The target is the pilus assembly protein PilP from Rhodobacterales.

Target sequence: MSKADKTTPPTAQTQSAATLTDKLPLNGVTLLGTVVAGQASRALIRMSNGRVQQVHLGDRLGDATIAAIEPGLIHMVRNGEAQRLAMP

Starting minibinder sequence: SSFIDEAFEILDEGAEIILENRDEISDKDLEKLIEKARKRLSKKGSKKAVYIVGLILKGAFKAFKKSSKKEVEKFKKNTKKLIKRIVEEMQ

Predicted structure:
Amino acid sequence: MSKADKTTPPTAQTQSAATLTDKLPLNGVTLLGTVVAGQASRALIRMSNGRVQQVHLGDRLGDATIAAIEPGLIHMVRNGEAQRLAMP
Amino acid sequence: SSFIDEAFEILDEGAEIILENRDEISDKDLEKLIEKARKRLSKKGSKKAVYIVGLILKGAFKAFKKSSKKEVEKFKKNTKKLIKRIVEEMQ
């Protein structure tokens, strides 16, 4: 019987710890969601102090500038390097 | 710089193509436009700059498909400001 299908997929996203370590000084910052709407695209970010901040294209988040917003993912540039922040 | 100027030219050309063909242009067609853009940019900029400007152009082109002509012109101007700022920060 085909029970092996139920035991295979772990769904935890915690395997991507490297993503979190690539965003200094954004440590402790969590992407809560994105809205993709052209120029009105935005992301909701929970800051390390617990406050929720909304950012748009071209806004600053710490030392980084928001370059692109995709479903569940944002791209930033900090000190000449591209960095990404994904939803948990 | 010639990289920024090339990116602006690509953005202008892409907007024109999308506005003229919005009912017929597919997601695959948009990906082809972005691939061509990345090849043009790679002749004039670093891999990092090409990557991030490519993402900016992809977001803009997808938005143009769903936007009025007036909205495209506004977003195009703002996208140029973003490209310039990002590229200058990477140098």
């Amino acid at each position: 019987m085909s029970k092996a299908d139920k035991t295979t997929p772990p769904t935890a996203q915690t395997q991507s710890a490297a993503t979190l370590t690539d965003k200094l000084p954004l440590n402790g910052v969590t992407l809560l969601g994105t809205v993709v709407a052209g120029q009105a695209s935005r992301a909701l970010i929970r800051m390390s102090n617990g406050r929720v901040q909304q950012v748009h294209l071209g806004d600053r988040l710490g030392d980084a500038t928001i370059a692109a917003i995709e479903p569940g993912l944002i791209h930033m540039v900090r000190n000449g390097e591209a960095q990404r922040l994904a939803m948990p | 710089s010639s990289f920024i100027d090339e990116a602006f030219e690509i953005l202008d050309e892409g907007a024109e193509i999308i506005l003229e063909n919005r009912d017929e242009i597919s997601d695959k067609d948009l990906e082809k436009l972005i691939e061509k853009a990345r090849k043009r940019l790679s002749k004039k900029g670093s891999k990092k700059a090409v990557y991030i400007v490519g993402l900016i152009l992809k977001g803009a082109f997808k938005a143009f498909k769903k936007s009025s002509k007036k909205e495209v012109e506004k977003f195009k101007k703002n996208t140029k400001k973003l490209i310039k700022r990002i590229v200058e920060e990477m140098q």

All structures and outcomes described here are computational predictions, assessed at the binding interface rather than measured.

## Variant 1

With the binder edits Lys48 to Asn, Lys62 to Arg and Leu82 to Gln, predicted binding is far worse. The complex cannot be modelled reliably, so the starting design remains the running best. There, Lys48 in helix 3 forms a salt bridge with target Glu81, Lys62 has no stable contact, and Leu82 in helix 4 grazes target Leu57, Gly58, Ile66 and Ala67. A polar amide may suit that largely nonpolar patch poorly.

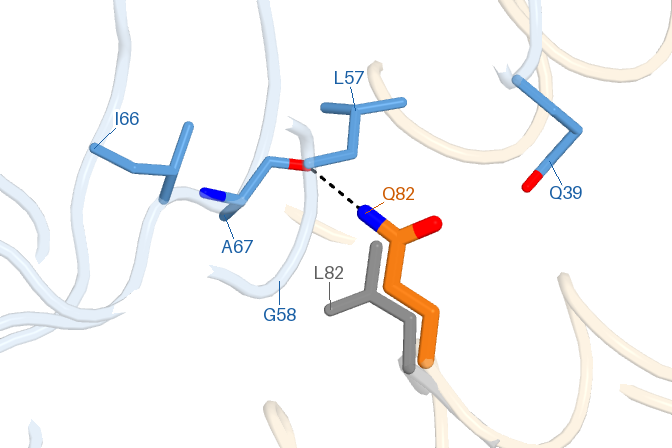
Leu82 to Gln near target Leu57, Gly58, Ile66 and Ala67, with the old side chain gray, the new one orange and target residues blue. Dashes in these pictures mark polar contacts in a single prediction; only those that persist from model to model count as bonds in the text.

## Variant 2

On changing Phe75 to Gln, Ile86 to Val and Glu89 to Asn, modelled binding drops, and the edits are discarded. In helix 4, Gln75 keeps target Gln39 but loses Gly38 and Leu57, while the shorter Val86 no longer reaches target Thr65. Asn89 hydrogen-bonds to target Thr65 and the Val77 and Gly80 backbones, which apparently does not offset the reduced packing and the lost salt bridge to target Arg60.

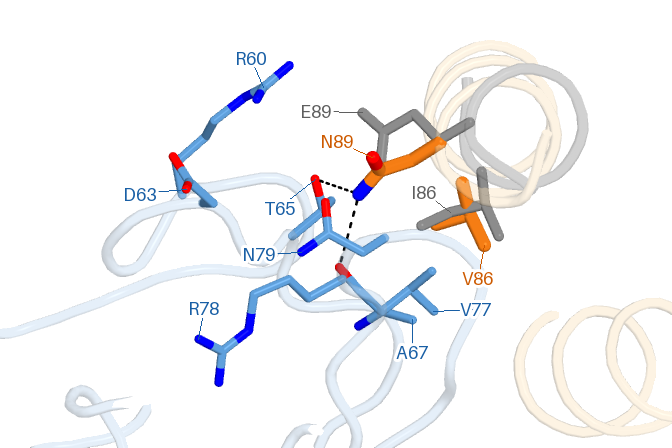
Glu89 to Asn and Ile86 to Val near target Arg60, Thr65, Ala67 and Val77.

## Variant 3

In the prediction, Phe75 to Tyr, Leu82 to Glu and Ile86 to Leu appear to compromise binding severely. No dependable complex emerges, and none is kept. Glu82 would bring a charge to a nonpolar patch, and Leu86 would reshape the side chain resting on target Thr65, Ala67 and Val77. Either could contribute.

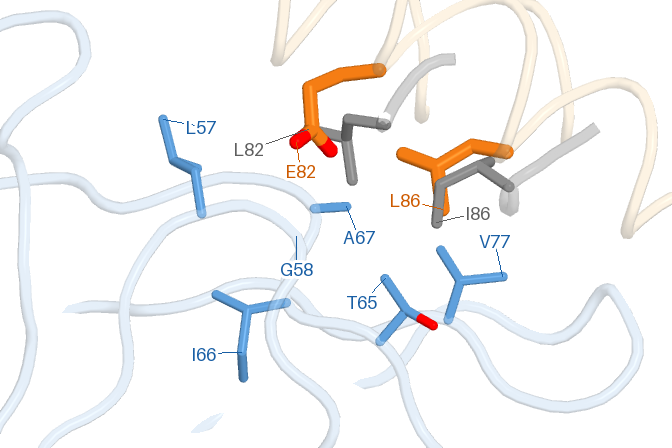
Ile86 to Leu and Leu82 to Glu near target Leu57, Thr65, Ala67 and Val77.

## Variant 4

Given Ile52 to Leu, Phe61 to Tyr and Phe75 to Glu, the binder is expected to bind much worse, and the variant is set aside. Its placement on the target is uncertain. Ile52 originally lies against target Ala67 and Val77, where branching may matter, while Phe61 makes no lasting contact. The effect of Glu75 cannot be separated from theirs.

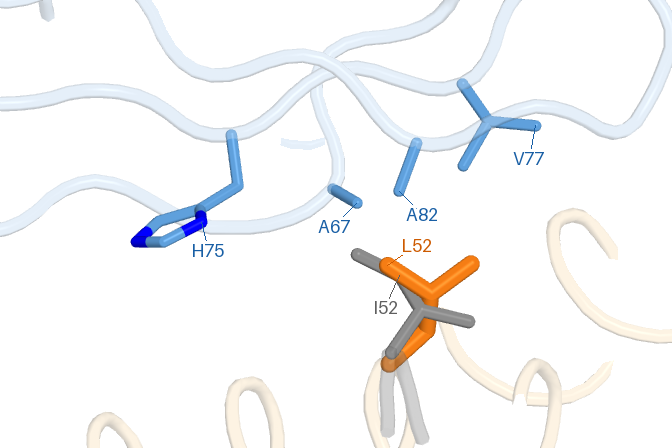
Ile52 to Leu near target Ala67, His75, Val77 and Ala82.

## Variant 5

With Asn78 to Phe, Leu82 to Ile and Glu89 to Gln, computed binding deteriorates versus the running best, which stands. Phe78 reaches target Leu57 but gives up a hydrogen bond to Gln39, and Ile82 settles against target Gly58. Neutral Gln89 loses both the salt bridge to target Arg60 and the hydrogen bond to Thr65. The added packing seems not to repay these polar losses.

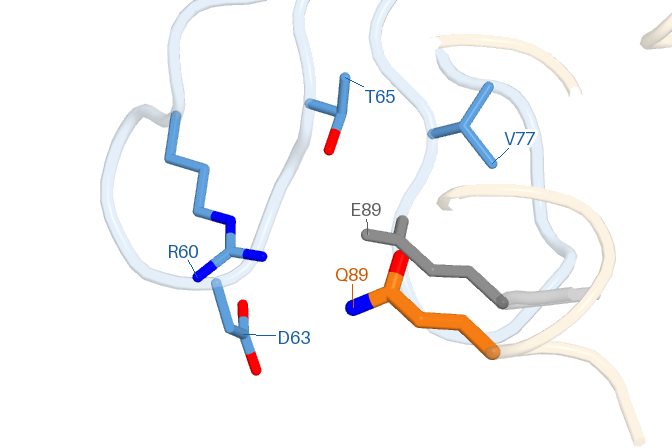
Glu89 to Gln near target Arg60, Asp63, Thr65 and Val77.

## Variant 6

Carrying Leu55 to Met, Lys58 to Ala and Phe75 to Trp, the binder is greatly impaired in predicted binding, and the edits are dropped. No reliable arrangement is found. Alanine cannot maintain the salt bridge from Lys58 to target Glu70, Met55 alters the side chain touching target His75, and Trp75 may crowd target Gly38 and Gln39.

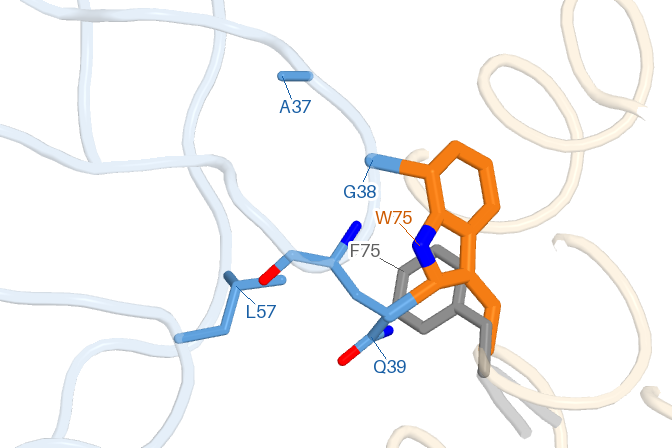
Phe75 to Trp near target Gly38, Gln39 and Leu57.

## Variant 7

For Tyr51 to Leu, Ala63 to Val and Lys74 to Val, predicted binding is far worse, and nothing carries forward. The original residues only brush target His75, Gly38 and Gln39, respectively, which does little to explain why the complex becomes uncertain. Valine's low helix propensity is one possibility.

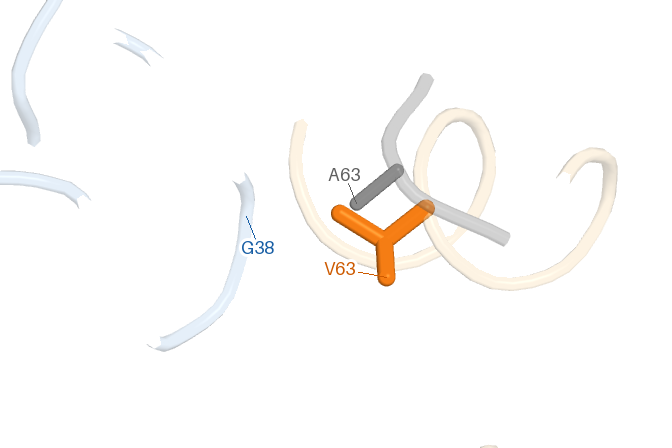
Ala63 to Val near target Gly38.

## Variant 8

With Ser2 to Lys and Lys48 to Asn, modelled binding holds about steady, and the running best is retained. Position 2, in helix 1, stays clear of the target. Asn48 loses the packing and salt bridge with target Glu81, suggesting that this charge pair is dispensable.

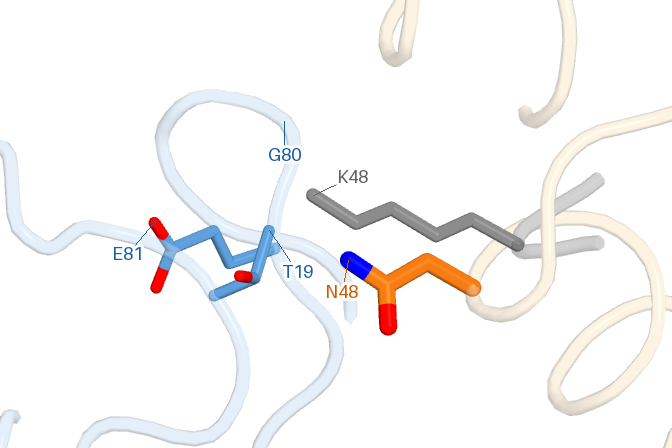
Lys48 to Asn near target Gly80 and Glu81.

## Variant 9

By computation, Phe75 to Ser, Asn78 to Arg and Leu82 to Gly appear to weaken binding sharply. The variant has no well-defined complex and is discarded. Serine and glycine remove most of the bulk facing target Leu57, and glycine may also loosen helix 4. Arg78 replaces a compact hydrogen-bond partner of target Gln39 with a long, charged one.

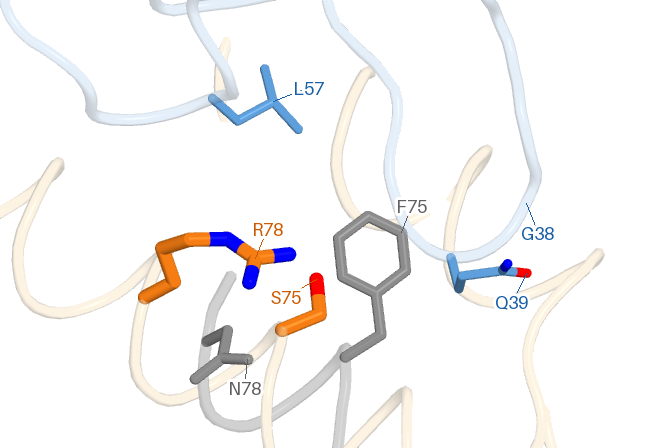
Phe75 to Ser and Asn78 to Arg near target Gly38, Gln39 and Leu57.

## Variant 10

Given Lys28 to Glu, Lys48 to Asn and Lys62 to Arg, the binder is expected to bind far better. All three edits enter the new running best. Asn48 trades the salt bridge with target Glu81 for a hydrogen bond to the Gly80 backbone, and binder Leu82 now rests on target Ala67.

Neither Glu28, in helix 2, nor Arg62 contacts the target consistently, and Asn48 brings no gain in variant 8, so the contacts do not explain the size of the change. Variant 1 shares Asn48 and Arg62, which suggests that Gln82 is harmful there, that Glu28 helps here, or both.

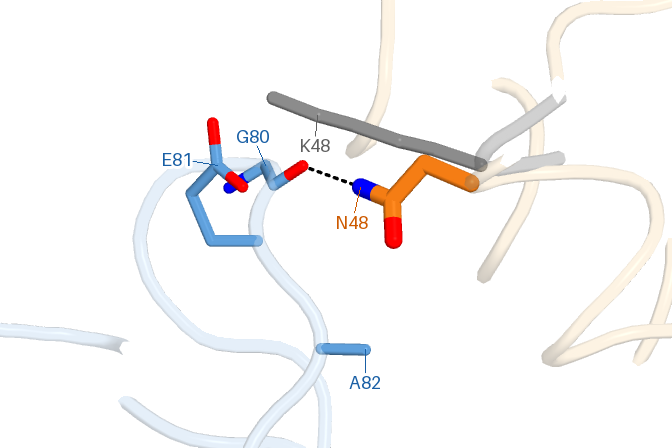
Lys48 to Asn near target Gly80, Glu81 and Ala82.

## Variant 11

With Asn48 to Glu, Lys58 to Arg and Phe75 to Glu, computed binding deteriorates greatly versus the running best, which is kept. The binder has no clear docking position. Glu48 would place a negative charge near target Glu81, and Arg58 may change the geometry of the salt bridge to target Glu70. Glu75 is again confounded with other edits.

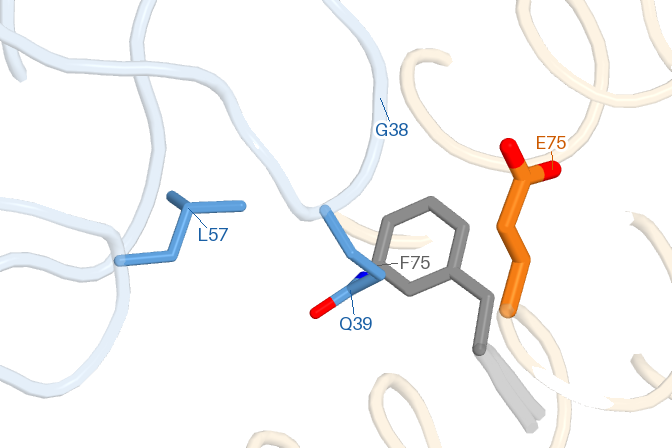
Phe75 to Glu near target Gly38, Gln39 and Leu57.

## Variant 12

Carrying Asp29 to Glu and Phe75 to Glu, the binder is improved in predicted binding and becomes the running best. Glu29 has no persistent target contact. Glu75 still lies against target Gly38 and Gln39 and adds a hydrogen bond to the Gln39 backbone, a plausible fit for a carboxylate beside a loop.

Binder Leu82 shifts from target Ala67 to Leu57, which position 75 no longer covers, and binder Glu89 gains packing on target Thr65. Binder Ile56 leaves target Ala67, and binder Asn78 loses its hydrogen bond to Gln39. Neither edit is isolated, but the losses in variants 4 and 11 now seem more likely to involve the edits accompanying Glu75.

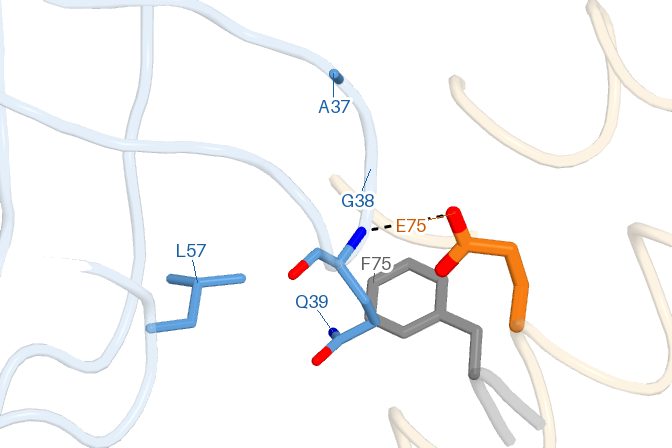
Phe75 to Glu near target Ala37, Gly38, Gln39 and Leu57.

## Variant 13

For Leu82 to Gln, Ile86 to Val and Met90 to Leu, predicted binding is much worse, and the edits are not kept. Gln82 adds hydrogen bonds to the target Ile66 and Ala67 backbones, and Leu90 preserves contact with target Val77 and Gly80. However, Val86 loses target Thr65, while binder Arg85 and Glu89 lose their hydrogen bonds to target Gly58 and Thr65. Helix 4 may be seated less well, despite new packing from helix 3.

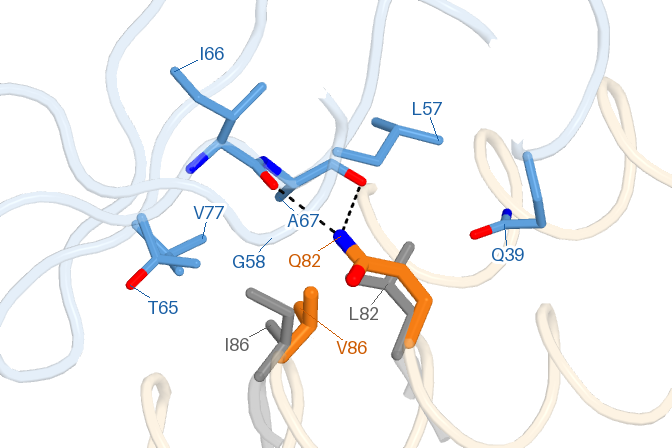
Leu82 to Gln and Ile86 to Val near target Leu57, Thr65, Ile66 and Ala67.

## Variant 14

On changing Asn78 to Leu and Glu89 to Ala, modelled binding drops, and the running best stands. Leu78 touches target Gln39 as asparagine does. Ala89 is too short and nonpolar to keep the salt bridge to target Arg60 or the hydrogen bond to Thr65, a possible source of the loss.

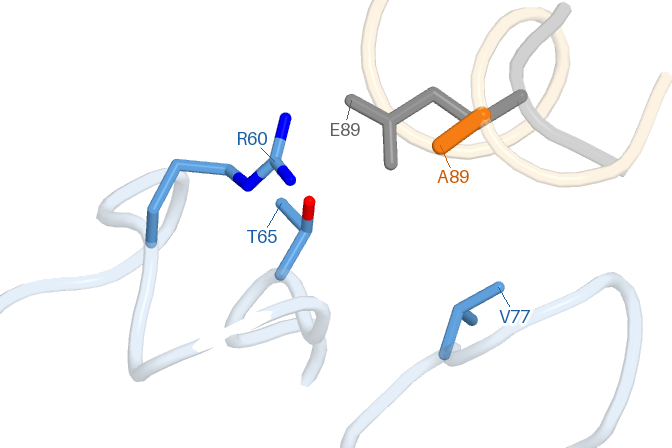
Glu89 to Ala near target Arg60, Thr65 and Val77.

## Variant 15

In the model, Arg85 to Lys and Glu89 to Ala appear roughly neutral and are not adopted. Ala89 again forfeits its polar contacts. Lys85 keeps the hydrogen bond to the target Gly58 backbone, packs against that residue, and avoids the close approach of Arg85 to the like-charged target Arg60. Reduced repulsion may offset the missing salt bridge, or Leu78 may account for part of the loss in variant 14.

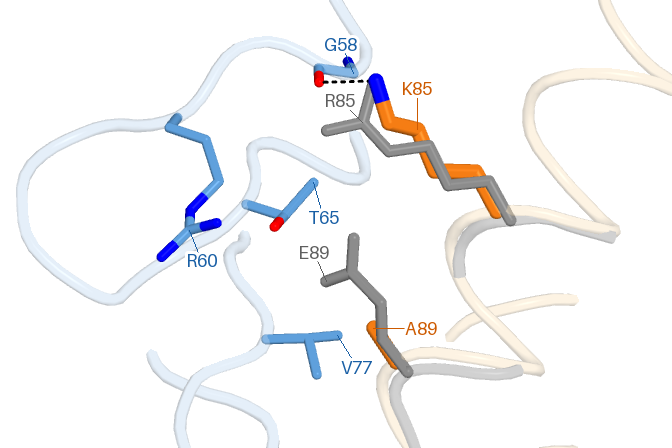
Arg85 to Lys and Glu89 to Ala near target Gly58, Arg60 and Thr65.

## Variant 16

Given Glu75 to Met and Leu82 to Tyr, the binder is expected to bind far worse, and both edits are discarded. Met75 loses target Gly38 and the hydrogen bond to the Gln39 backbone. Tyr82 adds packing on target Gly58 and Ala67 and hydrogen bonds to the Ile66 and Ala67 backbones. Its bulk may displace the end of helix 4, since binder Glu89 and Met90 lose packing on target Thr65 and Gly80.

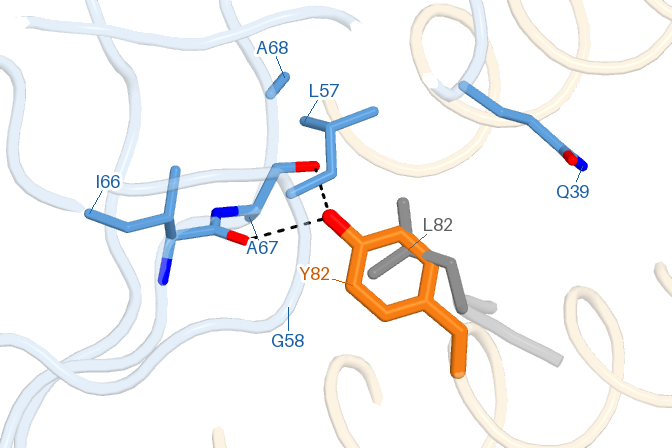
Leu82 to Tyr near target Leu57, Gly58, Ile66 and Ala67.

## Final design and target preferences

Variant 12 is the overall best, with a confidently modelled interface and far better predicted binding than the start. It carries Lys28 to Glu, Asp29 to Glu, Lys48 to Asn, Lys62 to Arg and Phe75 to Glu.

Final sequence: SSFIDEAFEILDEGAEIILENRDEISDEELEKLIEKARKRLSKKGSKNAVYIVGLILKGAFRAFKKSSKKEVEKEKKNTKKLIKRIVEEMQ

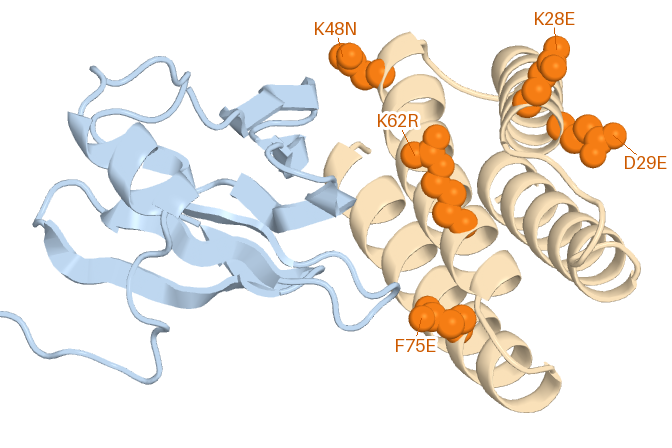
The final complex, with the target pale blue, the binder pale orange and side chains that differ from the start as orange spheres.

The predictions favor a nonpolar center on helices 3 and 4. Binder Leu82 covers target Leu57, Ile86 covers Thr65 and Ala67, and Ile52 and Met90 meet Val77. Binder Tyr51 and Leu55 rest on target Ala82 and His75, respectively.

Around this center, they favor polar partners: binder Glu75 for the target Gln39 backbone, Asn78 and Thr79 beside Gln39, Lys58 for Glu70, and Glu89 for Arg60 and Thr65. Binder position 85 reaches the target Gly58 backbone with either Arg or Lys, and Glu89 appears dispensable when Lys is present. A neutral amide suffices at binder position 48, which hydrogen-bonds to target Glu81 in the final model.

The predictions disfavor replacing binder Leu82 or Ile86, even when the substitute adds hydrogen bonds, and disfavor removing Glu89 while Arg85 remains near target Arg60. Because every variant combines edits, these preferences for single positions are inferences.